Antibody Fv design against RlpA

The target is a bacterial protein, the probable endolytic peptidoglycan transglycosylase RlpA, possibly just one domain of it. The site spans helices, strands and loops, and mixes acidic residues and arginines with aromatic and aliphatic side chains.

Target sequence: MPQNQSAQQGASTKPEQPGTVLRGKASYYGDEFHGRKTANGEIYDRSKISAAHKTLPFGTIVRVRNLNNNKEIIVRINDRGPFVAGRVIDLSYAAARELDMLRDGVVDVEVTVLE

Starting Fv: VH: EVQLQQSGPELVQPGASVKISCKTSGYDFITFWMHWVKQSHGKSLEWIGGIYPLKDLISYKQSFKDKATLTVDKSSSTAYMELNSLTSEDSAVYYCATQSWFYWGQGTLVTVSA VL: DILLTQSPAILSVSPGERVSFSCRASQSIGNVLHWFQQRINGSPRLLIEYATYSVSGIPSRFSGSGSGTDFTLTINSVESEDIADYYCQQYSNGVYTFGSGTKLEIK

A model of the two together, with the target as the first chain:
Amino acid sequence: MPQNQSAQQGASTKPEQPGTVLRGKASYYGDEFHGRKTANGEIYDRSKISAAHKTLPFGTIVRVRNLNNNKEIIVRINDRGPFVAGRVIDLSYAAARELDMLRDGVVDVEVTVLE
Amino acid sequence: EVQLQQSGPELVQPGASVKISCKTSGYDFITFWMHWVKQSHGKSLEWIGGIYPLKDLISYKQSFKDKATLTVDKSSSTAYMELNSLTSEDSAVYYCATQSWFYWGQGTLVTVSA
Amino acid sequence: DILLTQSPAILSVSPGERVSFSCRASQSIGNVLHWFQQRINGSPRLLIEYATYSVSGIPSRFSGSGSGTDFTLTINSVESEDIADYYCQQYSNGVYTFGSGTKLEIK
Repeated sequence: MPQNQSAQQGASTKPEQPGTVLRGKASYYGDEFHGRKTANGEIYDRSKISAAHKTLPFGTIVRVRNLNNNKEIIVRINDRGPFVAGRVIDLSYAAARELDMLRDGVVDVEVTVLE
Repeated sequence: EVQLQQSGPELVQPGASVKISCKTSGYDFITFWMHWVKQSHGKSLEWIGGIYPLKDLISYKQSFKDKATLTVDKSSSTAYMELNSLTSEDSAVYYCATQSWFYWGQGTLVTVSA
Repeated sequence: DILLTQSPAILSVSPGERVSFSCRASQSIGNVLHWFQQRINGSPRLLIEYATYSVSGIPSRFSGSGSGTDFTLTINSVESEDIADYYCQQYSNGVYTFGSGTKLEIK
């Protein structure tokens, strides 16, 4: 859906609307973050599917597609970041494993807001 | 292709210092931990520490805090480990490895001889 | 620190045999346990991550099992290229620890 191409193309998009598509690079959490609180107050558990995004509301459900292999996963946003140019999302270890991206470390992704 | 290229072997006298480099290519150096590992001849592997360039975070195993210093040069995507006050116990092969442990450097032999 | 004890120190087997490597942790570490192969003059090579997940590109004859304190690496049918040292590794409380290693020899 090209909703992000509305009359506000010269301004910021509205990333929390369903159907919004974001593109960029994804990475995943290192082992040292396991057991730490995320920005929404939950405990990061490397065995659970979760993700970080700069601005999407906590609880937002997105589909992440690894553009290198077309594998997809549905994740819930419970943390903030990454704060690196070009980086759109950081994935839990479990999510990154499902996308088969652990070896590559950083992959190109398409993030689609679902709910 | 991801490559971790370490500096060549070092033969040094006791009491000296040595600085080992680990140059990365094909890899997002800034946003992932780089680990350093020691392997003495005929012995197991020992984790020395790691460095996270994005936030300049460094973690050391306690036994190496006064022996090793980890640094990075972000512009050249190169990690460094300096070992000070060398003794024969520091003679070993030293490796760098990526956060996932999938990619390793080729190792740098340090020999401390009297 | 968590102690990882690998046994036996040396395994000597014939080609085609099934072998198992033991790694025991001094306290429960969940599944944060990796297995590495190191051939002579080579760098360590990641084989199995998180106890049971085979890394892409690793021959299917390698598998891992276990949780808690007892972990096993298994080679279903040993090949001559499997001659190497094998190490387990864990992470907990900010520290990585490697096991003592098991040397695999082929008769």

All structures and binding outcomes here come from computation, not from measurement. Numbering runs sequentially along each chain and follows no antibody scheme. Binder residues are marked heavy or light, and each step is compared with the working design, the best so far.

Step 1 is heavy Q99I in CDR-H3, where the glutamine only grazes target Tyr28, Tyr29 and Gly30. The Q99I form is predicted to grip the target far more tightly and becomes the working design. The isoleucine lightly touches target Tyr28, Leu102, Arg103 and Gly105, while heavy Ser100 gains a hydrogen bond to target Tyr28 and heavy Thr31 meets target Val106. A nonpolar residue here probably helps seat its neighbours.

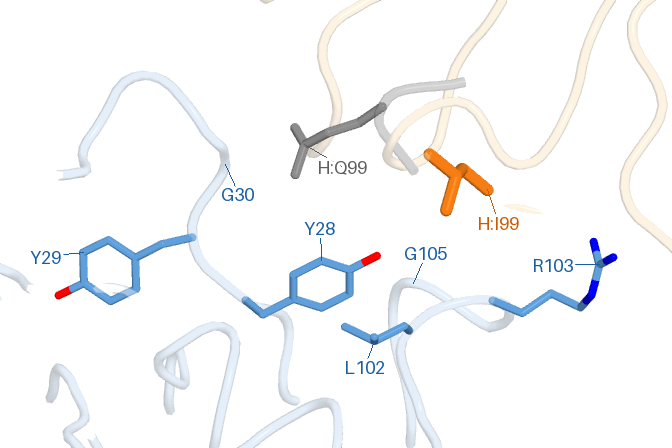
Heavy Q99I, with the old side chain gray, the new one orange, and target residues including Tyr28, Leu102 and Arg103 blue. Only one of the repeated predictions is pictured each time, with dashes for its possible hydrogen bonds; the text counts only contacts that most of the models share.

Step 2 is heavy T31A in CDR-H1, where the threonine hydrogen-bonds to target Arg87 and rests against it and Val106. Should T31A be made, recognition is expected to deteriorate, so the working design stands. Alanine only brushes target Ser27 and Arg87. Light His34 gains a hydrogen bond to target Asp31, apparently too little to replace the threonine's contacts.

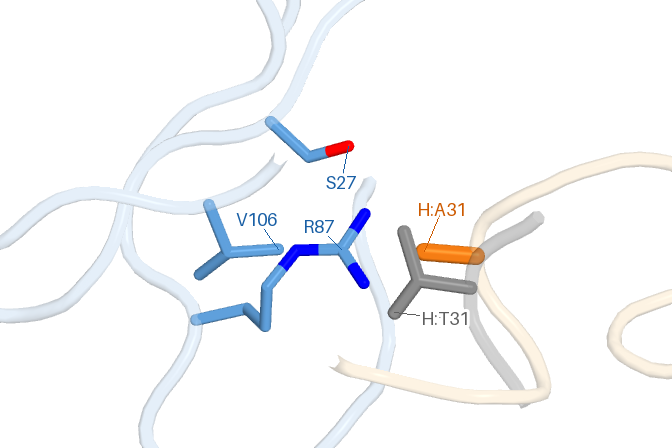
Heavy T31A with target Ser27, Arg87 and Val106.

Step 3 is heavy L54M in CDR-H2, where the leucine lies against target Val84. Relative to the working design, L54M makes an about equivalent binder in prediction and is not kept. Methionine covers the same valine, presumably doing the same hydrophobic job.

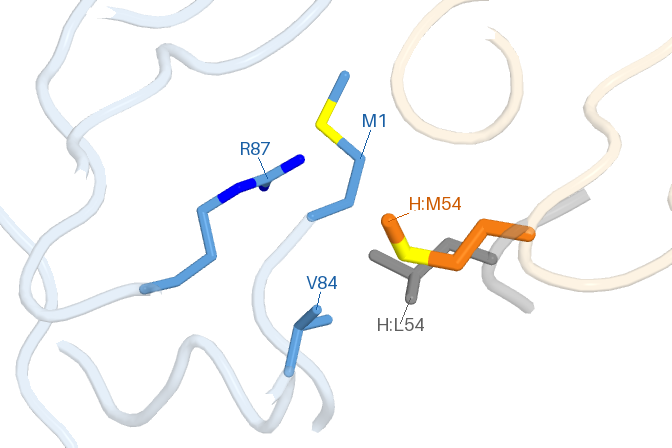
Heavy L54M with target Met1, Val84 and Arg87.

Step 4 combines heavy F102D in CDR-H3 with light N31K and V32T in CDR-L1. The phenylalanine sits against target Leu102 and Arg103, the asparagine hydrogen-bonds to target Arg46, and the valine touches that same arginine. What the set does to predicted binding is weaken it greatly, and it is dropped. No reliable complex emerges, so the new contacts are unknown. Lost aromatic packing or a lysine facing an arginine could be responsible.

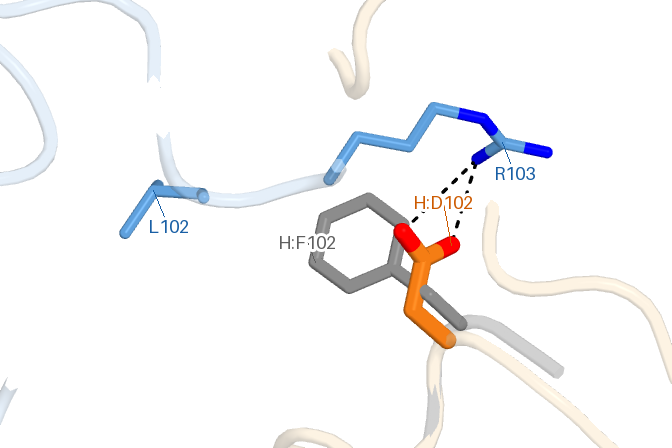
Heavy F102D with target Leu102 and Arg103.

Step 5 combines heavy T31A and W33F in CDR-H1 with light N31D. The old residues hydrogen-bond to target Arg87, Glu32 and Arg46, respectively. This form is predicted to grip more tightly, and all three mutations are carried forward. Light Asp31 makes a salt bridge with target Arg46, heavy Phe33 nestles against target Glu32 and Phe33, and heavy Ala31 makes only glancing contact. Heavy Ile30 also reaches target Val84, and light His34 bonds to target Asp31. Since T31A alone is unfavourable, the gain likely comes from the charge pair, the new ring or both.

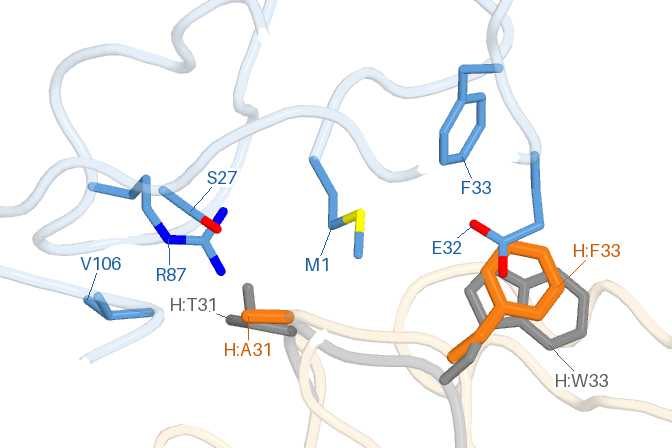
Heavy T31A and W33F with target Glu32, Phe33, Arg87 and Val106.

Step 6 is heavy H35E in CDR-H1, where the histidine hydrogen-bonds to target Glu32. With this mutation, recognition is predicted to deteriorate, and histidine stays. The new carboxylate lies close to that of target Glu32, probably trading a hydrogen bond for repulsion.

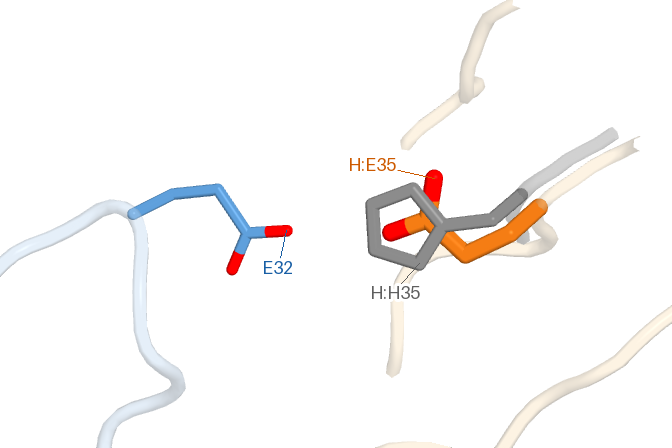
Heavy H35E with target Glu32.

Step 7 is heavy Y52A in CDR-H2, where the tyrosine leans on target Met1 and Phe33. Relative to the working design, Y52A gives a poorer predicted binder and is set aside. Alanine keeps no lasting contact, and heavy Phe33 parts from target Phe33, suggesting that the tyrosine supports an aromatic cluster.

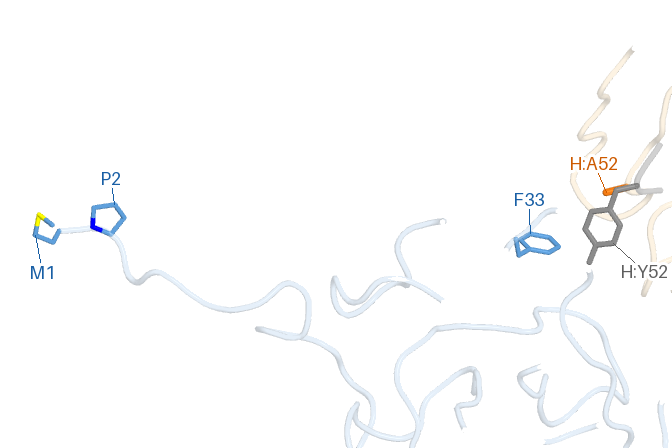
Heavy Y52A with target Met1, Pro2 and Phe33.

Step 8 is heavy Y52N, replacing the same ring beside target Met1 and Phe33. Its computed effect is to weaken binding, so tyrosine remains. Asparagine merely skims target Gln3. The contact between heavy Phe33 and target Phe33 goes again, as do the salt bridge from heavy Asp28 to target Arg87 and the hydrogen bond from heavy His35 to target Glu32. A small polar group seems no substitute for the ring.

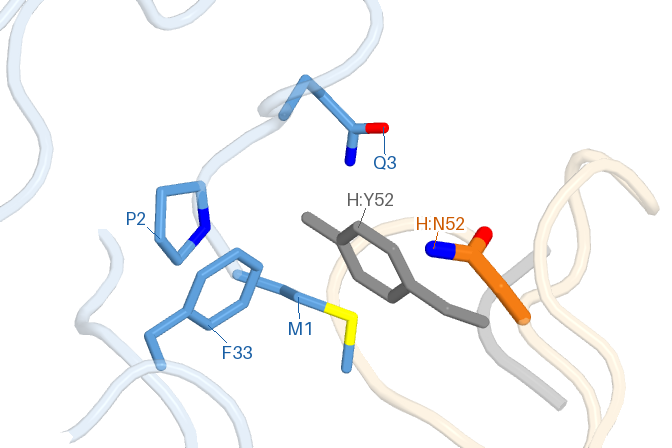
Heavy Y52N with target Met1, Gln3 and Phe33.

Step 9 joins heavy Y52F, also beside target Met1 and Phe33, with light Y50E and Y53N in CDR-L2. Light Tyr50 hydrogen-bonds to target Asp31 and touches target Arg46 and Tyr93, while light Tyr53 lies along target Arg97. This form is expected to grip less tightly and is not adopted. Heavy Phe52 still meets target Phe33, and light Asn53 still meets target Arg97. Salt bridges form from light Glu50 to target Arg46 and Arg97, and from light Glu49 to target Arg97. However, light His34 and Ser56 lose their hydrogen bonds to target Asp31 and Arg103, respectively. The losses may outweigh the charge pairs, but no single mutation can be blamed.

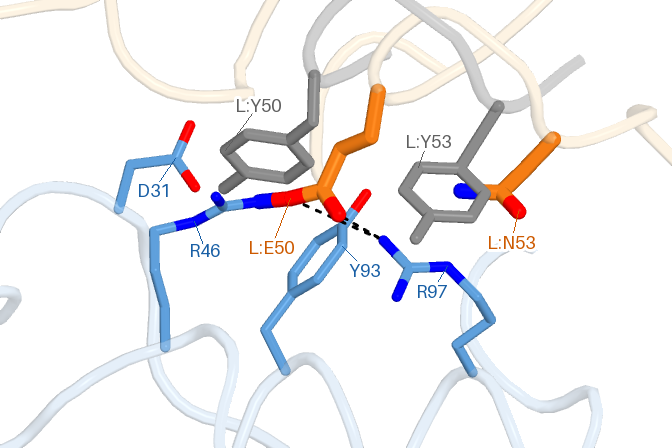
Light Y50E and Y53N with target Asp31, Arg46, Tyr93 and Arg97.

Step 10 is heavy A31W, where the alanine grazes target Ser27, Arg87 and Val106. Should A31W be made, recognition is predicted to deteriorate sharply, so alanine stays. Tryptophan reaches target Pro82, Val84 and Arg87, but heavy Asp28, Ile30 and Ser100 lose their packing against target Val106, Val84 and Tyr28, respectively. Its bulk probably levers the surrounding surfaces apart.

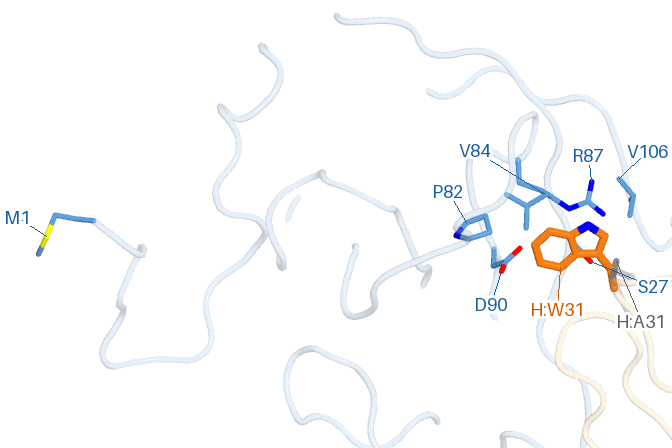
Heavy A31W with target Pro82, Val84, Arg87 and Val106.

Step 11 is light V32I in CDR-L1, where the valine now has no consistent target contact. Relative to the working design, V32I makes a better predicted binder and is kept. Isoleucine fits against target Asp31 and His34, its extra carbon likely closing a small gap.

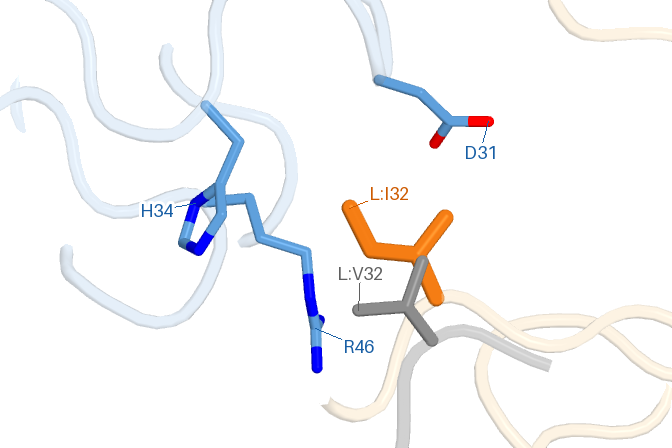
Light V32I with target Asp31, His34 and Arg46.

Step 12 is heavy Y103W in CDR-H3, where the tyrosine rests on target Arg103 and hydrogen-bonds to its backbone. What Y103W does to modelled binding is leave it about as is, and tyrosine stays. Tryptophan reproduces both interactions, which may explain the tie, although light Ser56 loses its hydrogen bonding to target Arg103 and heavy His35 its packing against target Glu32.

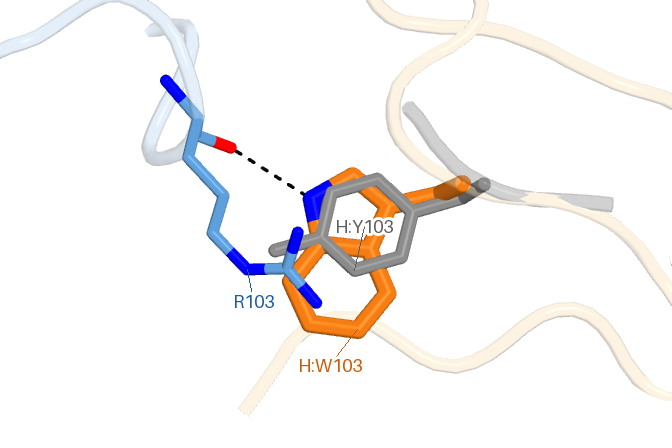
Heavy Y103W with target Arg103.

Step 13 is heavy F102A, where the ring covers target Leu102 and Arg103. The F102A form is predicted to grip less tightly and is dropped. Alanine touches only the arginine, which gains contact with light Val55 but loses a hydrogen bond to light Ser56. The missing hydrophobic contact with target Leu102 is a likely cause.

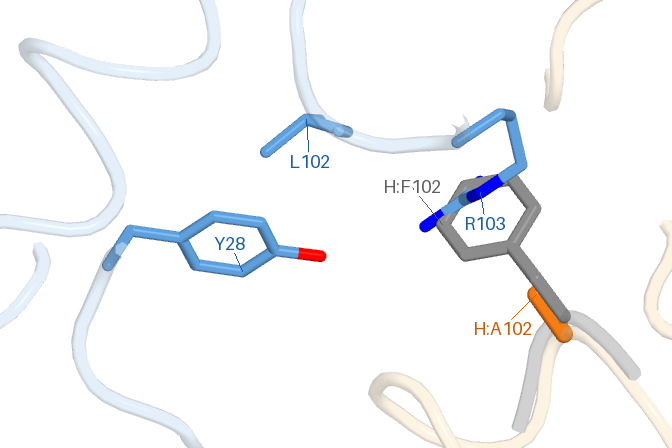
Heavy F102A with target Tyr28, Leu102 and Arg103.

Step 14 combines heavy F32Y with light Y53K and Y96K. Heavy Phe32 in CDR-H1 abuts target Tyr28 and Gly105, light Tyr53 lies along target Arg97, and light Tyr96 in CDR-L3 touches and hydrogen-bonds to target Asp31 and Glu32. With these mutations, recognition is expected to deteriorate severely, and none is kept. The modelled placement is too uncertain to show contacts or identify a culprit, though a lysine near target Arg97 and the loss of light Tyr96 are both plausible costs.

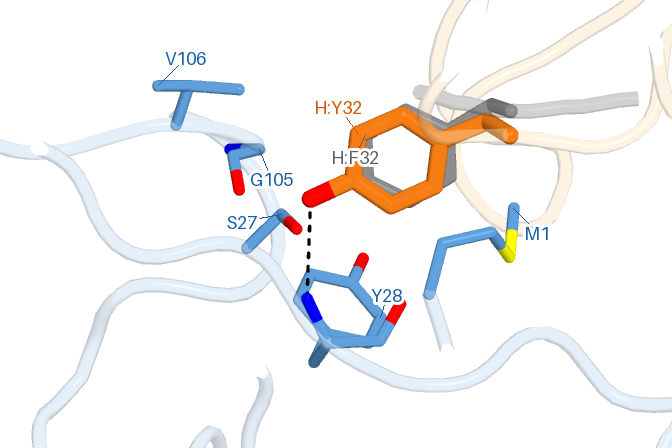
Heavy F32Y with target Ser27, Tyr28, Gly105 and Val106.

Step 15 is light Y50T, where the tyrosine bonds to target Asp31 and touches target Arg46 and Tyr93. Against the working design, Y50T makes a better predicted binder and is carried forward. Threonine hydrogen-bonds to target Arg46 and Arg97, light Ile32 reaches target Arg46, and light Glu49 in the framework forms a salt bridge with target Arg97. The smaller side chain may let both arginines settle closer.

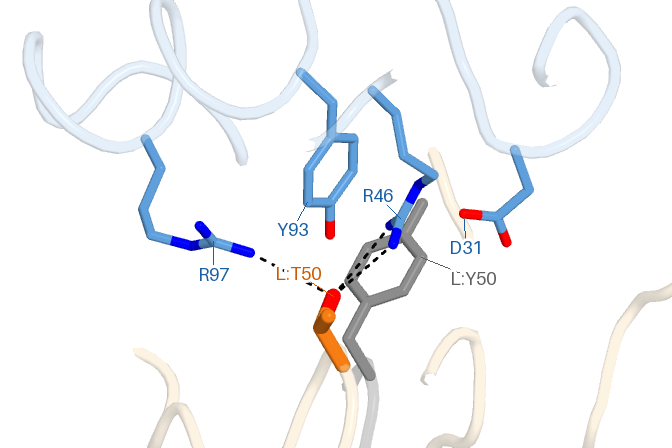
Light Y50T with target Asp31, Arg46, Tyr93 and Arg97.

Step 16 is heavy L54Y, at the leucine touching target Val84. Its predicted effect is to leave binding roughly as is, so leucine stays. The tyrosine meets the same valine and seems to add nothing useful.

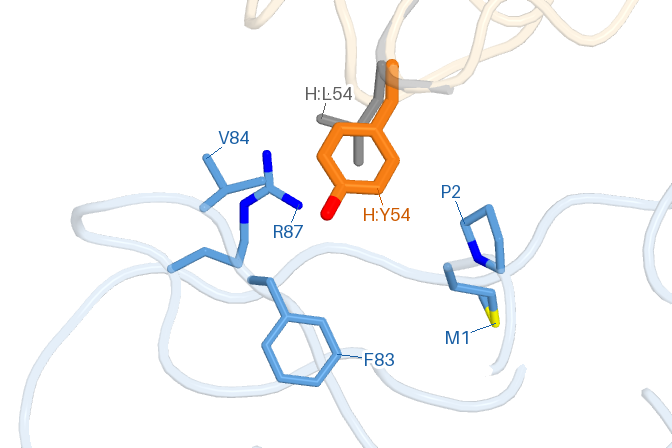
Heavy L54Y with target Phe83, Val84 and Arg87.

Step 17 is heavy L54F, again opposite target Val84. The L54F form is predicted to grip about as tightly and is not kept. Phenylalanine preserves the contact, suggesting that various sizeable side chains can supply it.

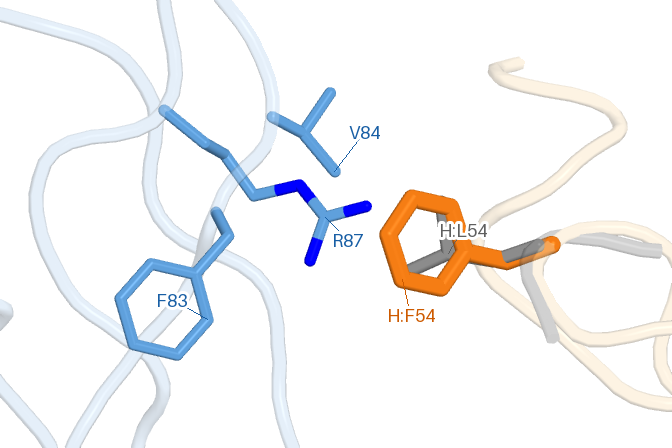
Heavy L54F with target Phe83, Val84 and Arg87.

The best design overall is the one from step 15, carrying heavy T31A, W33F and Q99I and light N31D, V32I and Y50T. It is predicted to bind far better than the starting Fv, and its interface is modelled with confidence.

Final Fv: VH: EVQLQQSGPELVQPGASVKISCKTSGYDFIAFFMHWVKQSHGKSLEWIGGIYPLKDLISYKQSFKDKATLTVDKSSSTAYMELNSLTSEDSAVYYCATISWFYWGQGTLVTVSA VL: DILLTQSPAILSVSPGERVSFSCRASQSIGDILHWFQQRINGSPRLLIETATYSVSGIPSRFSGSGSGTDFTLTINSVESEDIADYYCQQYSNGVYTFGSGTKLEIK

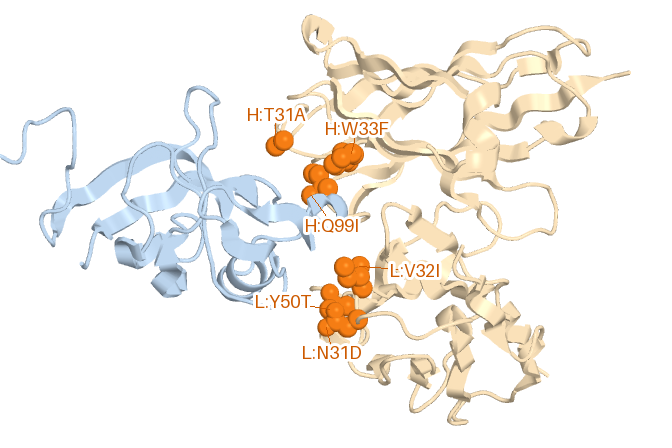
The whole final complex, with the target pale blue, the binder pale orange, and side chains that differ from the start as orange spheres.

On the heavy chain, the predictions favour nonpolar and aromatic packing: isoleucine at 99, phenylalanine at 102 against target Leu102 and Arg103, and rings at 33 and 52 around target Phe33. Heavy Phe32 and Ser100 hold target Tyr28, and heavy His35 gives target Glu32 a hydrogen-bond partner. Heavy 54 accepts leucine, methionine, tyrosine or phenylalanine, and heavy 103 accepts tyrosine or tryptophan.

On the light chain, they favour isoleucine at 32 and a small, polar threonine at 50, with acidic residues at 31 and 49 facing target Arg46 and Arg97, though neither acid is tested alone. Light Tyr91 and Tyr96 cover target Asp31 and Glu32. The predictions argue against tryptophan at heavy 31, an acid at heavy 35 and small residues at heavy 52 or 102. Less certainly, since the evidence comes from combined mutations, they also argue against lysines near the target's arginines and against adding salt bridges at the expense of existing hydrogen bonds.